# Designing a minibinder for a Clostridium rRNA methylase

The target, an rRNA methylase from Clostridium sp.: MAAAVTGMIGGISRSGSTSASAAARVSDSEASFIRTYNAQGEYQTKPAGTGNVYQIHGVRAVVTAAGGRQTVELYLKQAADDSRMYPVYRDMVQTMDSSVTDRQARQAYAELKSADYQNSINRPAVVAGKTSATYTVKEHKNGTVTCALTIFQMN

The starting binder, 93 residues long: MDYFDEDFDEFKDENAAEVLRVFIKAMDSEDYKGGLKRLRKLHKRLKRLLKKDPENARKIRRNINRVELYYNVLYALYQEQLRESSRRGGRGA

Co-folded model of the target and the binder:
Amino acid sequence: MAAAVTGMIGGISRSGSTSASAAARVSDSEASFIRTYNAQGEYQTKPAGTGNVYQIHGVRAVVTAAGGRQTVELYLKQAADDSRMYPVYRDMVQTMDSSVTDRQARQAYAELKSADYQNSINRPAVVAGKTSATYTVKEHKNGTVTCALTIFQMN
Amino acid sequence: MDYFDEDFDEFKDENAAEVLRVFIKAMDSEDYKGGLKRLRKLHKRLKRLLKKDPENARKIRRNINRVELYYNVLYALYQEQLRESSRRGGRGA
Repeated sequence: MAAAVTGMIGGISRSGSTSASAAARVSDSEASFIRTYNAQGEYQTKPAGTGNVYQIHGVRAVVTAAGGRQTVELYLKQAADDSRMYPVYRDMVQTMDSSVTDRQARQAYAELKSADYQNSINRPAVVAGKTSATYTVKEHKNGTVTCALTIFQMN
Repeated sequence: MDYFDEDFDEFKDENAAEVLRVFIKAMDSEDYKGGLKRLRKLHKRLKRLLKKDPENARKIRRNINRVELYYNVLYALYQEQLRESSRRGGRGA
């Protein structure tokens, strides 16, 4: 998805969009963001096939650069494993806004995980510094769980 | 089953590509209100498709979920945009 979509949506002047999966381009903004994340994050990104998809500590991250902002989708294929999702959430938030403390990130994450949040009609964004996030947990009929955490820059 | 891998394979389908295009256009133009309107239309369309095409229900549900995630992002940005314009005394945006 990301490779083909990135090749179709990324850069207006792109050539070879049909070959995006093998040589998917990472924008300068995305590359800088990933470099900053890796400089301070607890776990390192590992490319996961497409240029905008990464594997981090068992979490799959999809990074979309648009509007001068990074939007990060975090997916976890294990049932709501906070020991994997939280460090990646914290490190992404702190990459977007280095003023966010560990305590602030933990408080925001706890709010995202709360029953009140999960039962909200519109799932209001939870703020940490200049960042915001939404979180969805879905249980499927076959017993599998999909966790999707979306983090985006405000301002 | 590896639901995670199927999710990324699904992103290559035409509905997934359209969802992403709508989101990126709204982000690039800062027309969050327009993006919300377009995502709402996509949401309704995908919900109808889910009823008519149960054989692909899993893929359609993933697209619906992603529309809902992007809707929340644009909604938050739209509310921030409104707050900036109402701050008054000049240019909040």

The site lies mostly on the target's strands. Binder helix 1 lies near target R60 and V62, helix 2 near T64 and A66, and helix 4 along E73, K138 and F152. All structures and outcomes here are computed, not measured. Each step mutates the current lead, the best design so far.

## Step 1

Q: Binder F23 rests on target T71, while L69 and R83 graze target Y75 and M154, respectively. What do F23→L, L69→F and R83→N do together?

A: Predicted affinity falls sharply. The model cannot place the binder reliably, and no single mutation can be blamed.

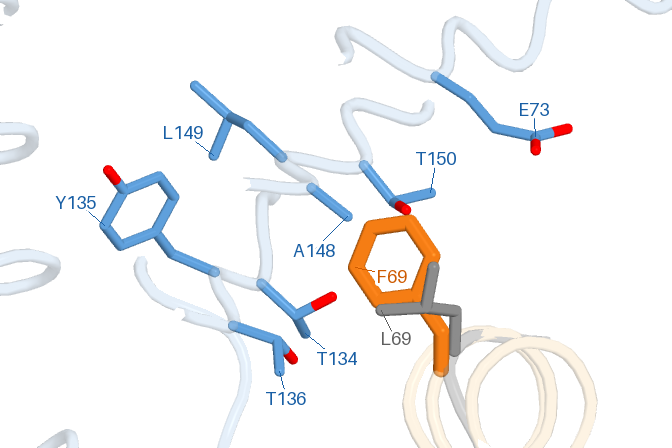
L69→F overlaid on the earlier pose near target T134, T136 and T150, with the old side chain gray, the new orange and target residues blue. In every panel, a dashed line is a polar contact in that particular model; the discussion ignores those that don't recur across predictions.

## Step 2

Q: Binder D28 hydrogen-bonds to the backbone of target G67. What follows from D28→M?

A: Predicted binding is much weaker, with no dependable pose. Methionine cannot match a carboxylate as a hydrogen-bond acceptor, so an anchor is probably lost.

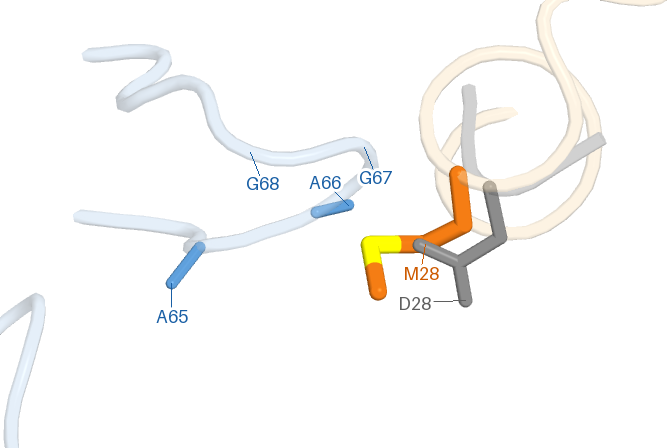
D28→M overlaid on the earlier pose beside target A66 and G67.

## Step 3

Q: Binder F8 lies against target V53, R60 and V62. How does F8→Y fare?

A: The score hardly moves, and the current lead stays. The binder shifts: Y8 has no steady contact, D5 and N65 lose their bonds to target R60 and K138, and Y3 reaches target Y75. That gain may partly compensate.

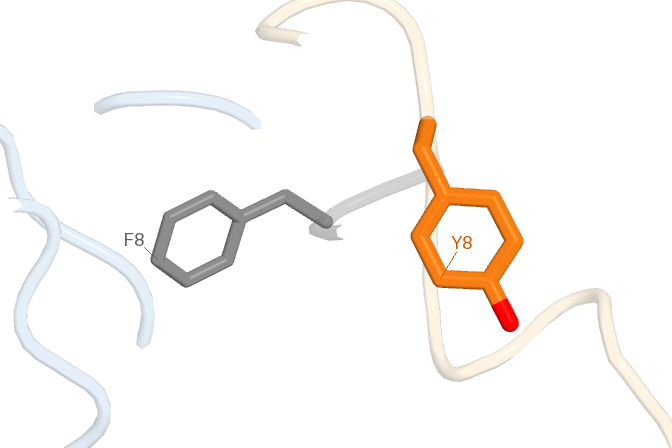
F8→Y with the old binder overlaid on the new pose, and no target residue close enough to draw.

## Step 4

Q: Binder V73 touches target F152; F11 and A17 have no steady partners. What about F11→Y, A17→L and V73→M?

A: This variant is far inferior by the score, and its placement is uncertain. Each side chain grows, so crowding is a possible cause.

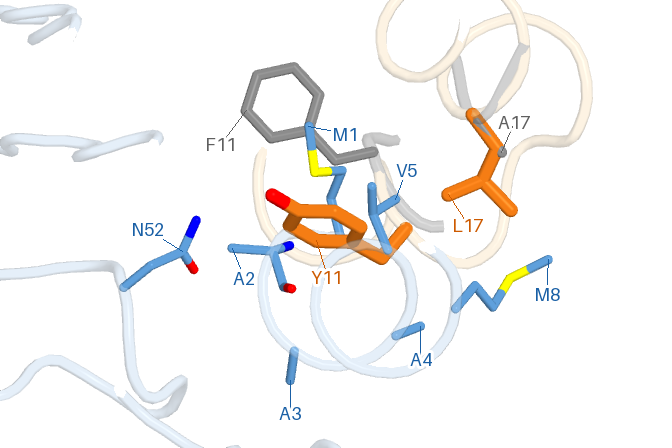
F11→Y and A17→L overlaid on the earlier pose near target V5, M8 and N52.

## Step 5

Q: Binder L20 brushes target I9 and T64, F23 meets target T71, and L77 meets target F152. What happens with L20→E, F23→K and L77→D?

A: Binding becomes far less likely, by the model, and no clear pose emerges. Burying charges in place of hydrophobic groups is probably costly.

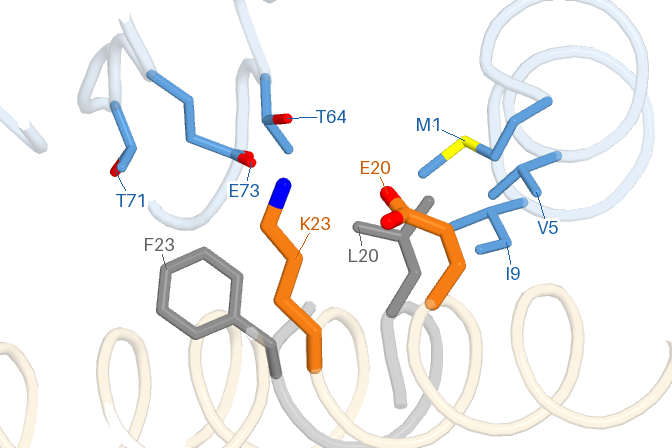
L20→E and F23→K overlaid on the earlier pose near target I9, T64 and T71.

## Step 6

Q: Binder D2 has no steady partner, F8 covers target V53, R60 and V62, and L77 touches target F152. How do D2→S, F8→L and L77→K compare?

A: The set is computed to be strongly unfavorable, leaving the pose unresolved. A smaller residue at 8 or a charge at 77 could each weaken hydrophobic contact.

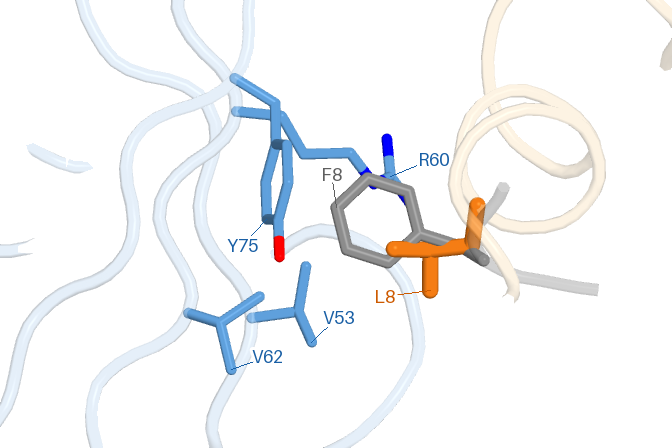
F8→L beside target V53, R60, V62 and Y75.

## Step 7

Q: Binder F23 contacts target T71, R66 forms a salt bridge with target E73, and A76 touches target F152. What comes of F23→Q, R66→P and A76→G?

A: Predicted affinity drops steeply, without a trustworthy pose. Proline and glycine may destabilize helix 4, though the lost ring and salt bridge could also matter.

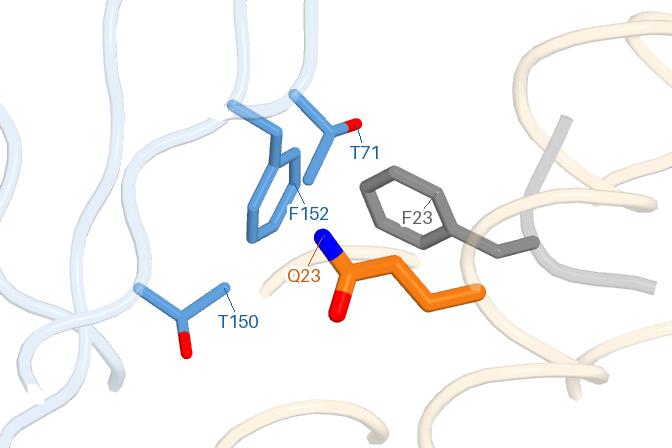
F23→Q near target T71, T150 and F152.

## Step 8

Q: Binder R66 pairs with target E73. What does R66→M do alone?

A: Predicted binding is weaker, and the pose is uncertain. Methionine is long but uncharged, which suggests that the salt bridge matters.

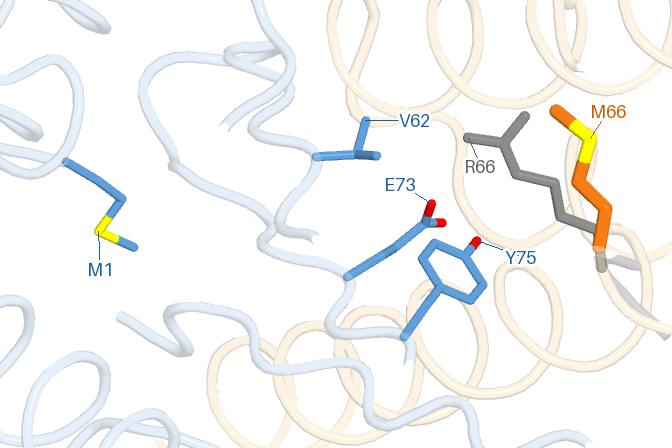
R66→M near target V62, E73 and Y75.

## Step 9

Q: Binder V73 sits against target F152. What is the effect of V73→I?

A: The variant is inferior by the score and cannot be placed with confidence. Isoleucine adds just one carbon, so space here may be tight.

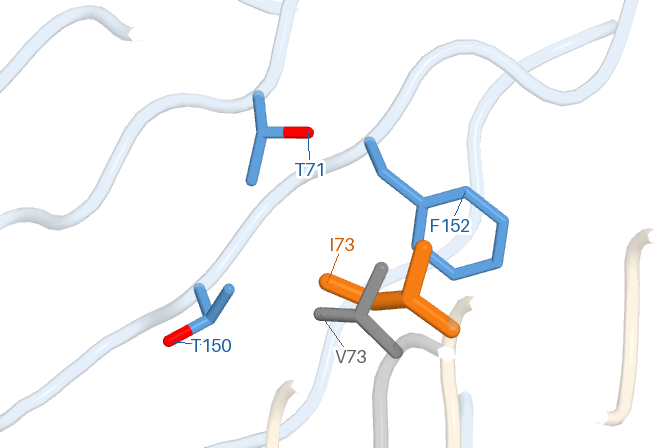
V73→I near target T71, T150 and F152.

## Step 10

Q: Binder N72 touches target T134; E10 and R21 make no lasting contact. What about E10→F, R21→L and N72→L?

A: Predicted affinity is about level, so none is kept. In a shifted pose, L72 still touches target T134 and binder Y3 reaches target Y75. F10 and L21 find no partner, so their hydrophobic surface apparently goes unused.

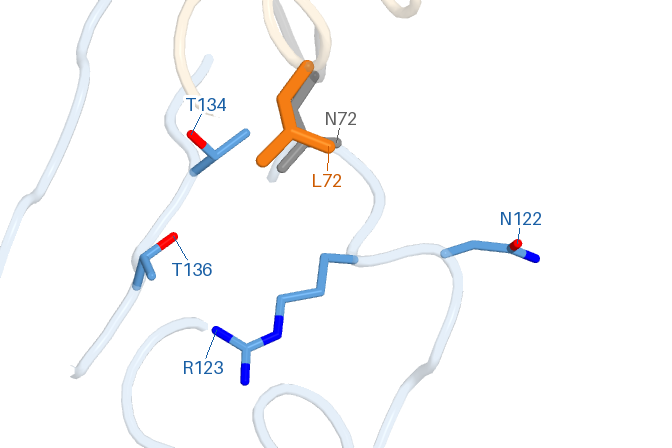
N72→L among target N122, R123, T134 and T136.

## Step 11

Q: Binder I24 nestles against target T64 and A66. How does I24→L fare?

A: It is computed to be highly unfavorable, with no reliable pose. These residues are isomers, so the fit probably depends on where the side chain branches.

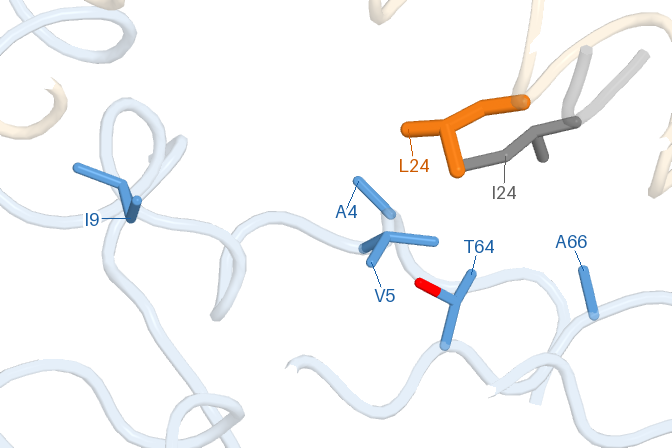
I24→L near target I9, T64 and A66.

## Step 12

Q: Binder R61, in helix 4, has no steady target contact. What does R61→E do?

A: Predicted affinity rises, and this becomes the current lead. The pose shifts, but E61 also lacks a steady partner, so contacts do not explain the gain. A more favorable charge near target K141 is one possibility.

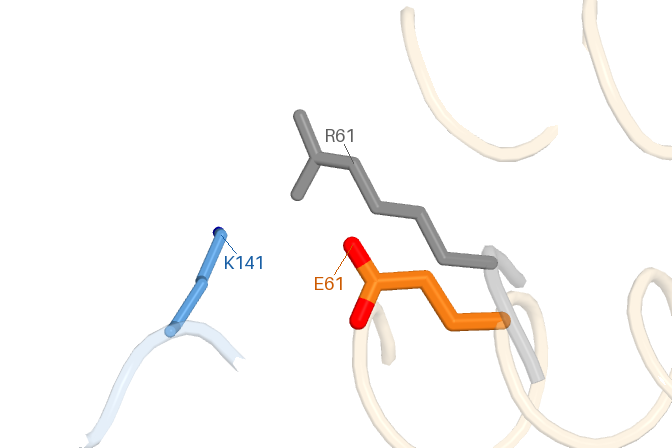
R61→E near target K141.

## Step 13

Q: Binder N65 hydrogen-bonds to target K138 and lies against it. What follows from N65→W?

A: Predicted binding is stronger, and the mutation joins the current lead. The binder shifts, with W65 hydrogen-bonding to target T136 and spreading over K138, T146, C147 and A148. The broad indole probably covers strand surface that asparagine could not reach, while still donating a hydrogen bond.

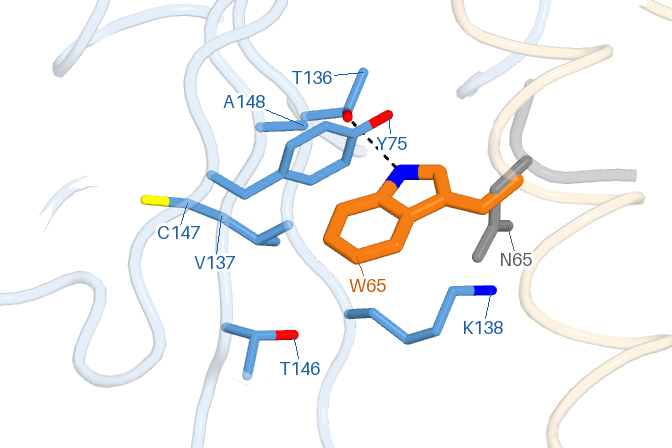
N65→W among target T136, K138, T146, C147 and A148.

## Step 14

Q: Binder A76 touches target F152. What happens with A76→E?

A: The score is essentially unchanged, and alanine stays. E76 contacts target A125 and F152; binder D2 gains a salt bridge to target K77, and Y3 meets target H140. Added contacts need not improve a prediction.

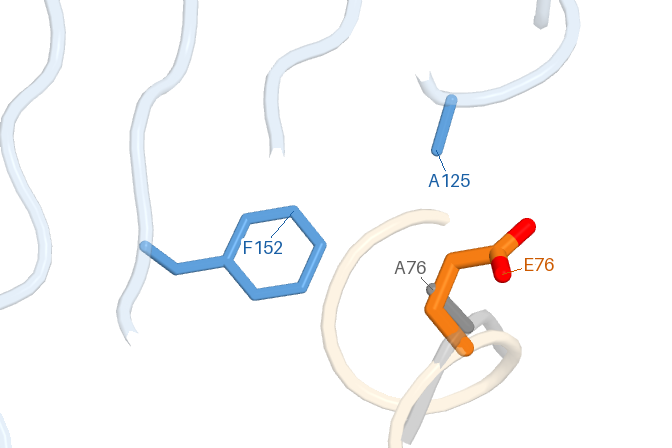
A76→E beside target A125 and F152.

## Step 15

Q: Binder Y3 grazes target R60, L20 grazes target T64, and L69 lies on target Y75, T136 and A148. How do Y3→F, L20→Y and L69→I fare?

A: The variant is superior by the score, and all three enter the current lead. Y20 rests on target T64 and hydrogen-bonds to it and N52. I69 meets target Y75, A148 and T150, while F3 only brushes target H140. Binder D5 pairs with target K77, but F23 and I24 lose target T64. The new hydrogen bonds may help, though no mutation is tested alone.

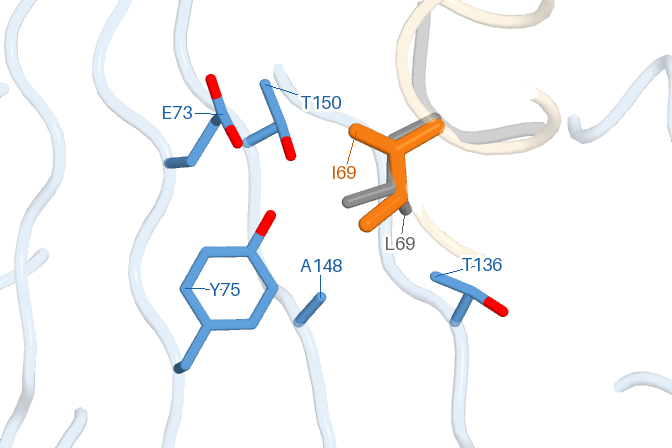
L69→I among target Y75, T136, A148 and T150.

## Step 16

Q: Binder F11 now touches target T50, F23 rests on target T71, and Y32 skims target R69. What about F11→W, F23→L and Y32→L?

A: The model finds binding much less likely and gives no firm pose. F23→L also appears in step 1, making it a suspect without isolating it.

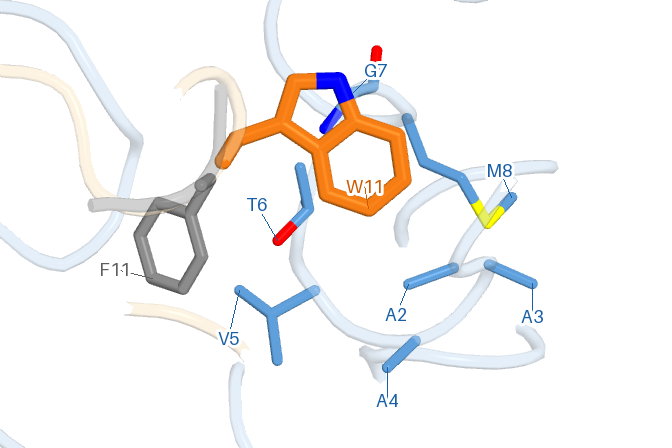
F11→W overlaid on the earlier pose near target A4, V5 and M8.

## Step 17

Q: Binder F3 lightly touches target H140. What does F3→Q do?

A: Predicted binding is much the same, and the current lead stands. Q3 has no steady contact. Binder D2 pairs with target K77 as D5 switches to target R60, while binder Y71 and N72 lose their links to target I121 and R123. The ring at position 3 seems dispensable.

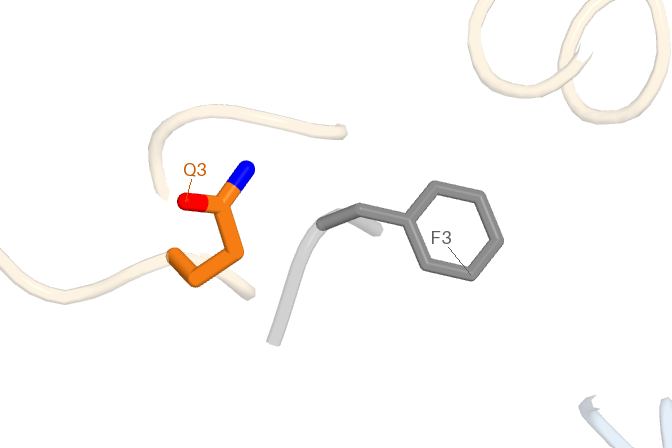
F3→Q with the old binder overlaid on the new pose, and no target residue close enough to draw.

## What this target wants

The best design overall carries Y3→F, L20→Y, R61→E, N65→W and L69→I. It is far superior to the start by the score, and its interface is predicted with confidence.

Its sequence: MDFFDEDFDEFKDENAAEVYRVFIKAMDSEDYKGGLKRLRKLHKRLKRLLKKDPENARKIERNIWRVEIYYNVLYALYQEQLRESSRRGGRGA

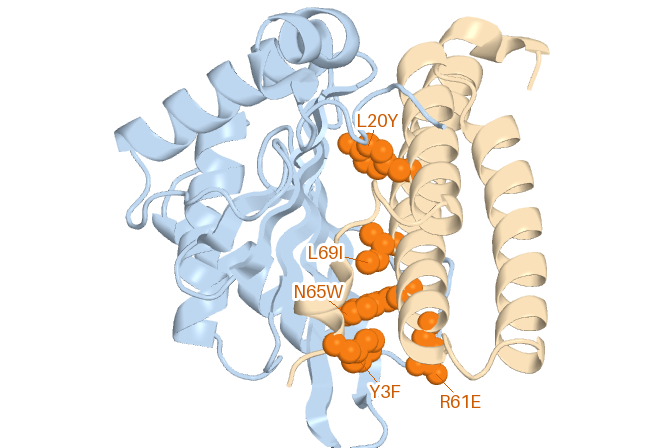
The final complex, with the target pale blue, the binder pale orange and side chains that differ from the start as orange spheres.

The predictions favor a broad aromatic at binder position 65, with tryptophan covering the target around K138 and A148, and glutamate over arginine at 61. They favor Y20 and I69 as a group with F3.

Polar anchors appear to need matching chemistry: binder R66 for target E73, and D28 for the backbone of target G67. Hydrophobic contacts appear to need exact shapes: binder I24 against target A66, and V73 against target F152. Binder F23 and L77 also look worth preserving, although they change only alongside other residues. Positions 3 and 76 show some tolerance, and position 8 accepts tyrosine.

The predictions argue against removing those anchors or reshaping snug contacts and, less directly, against burying charges or putting proline and glycine into helix 4.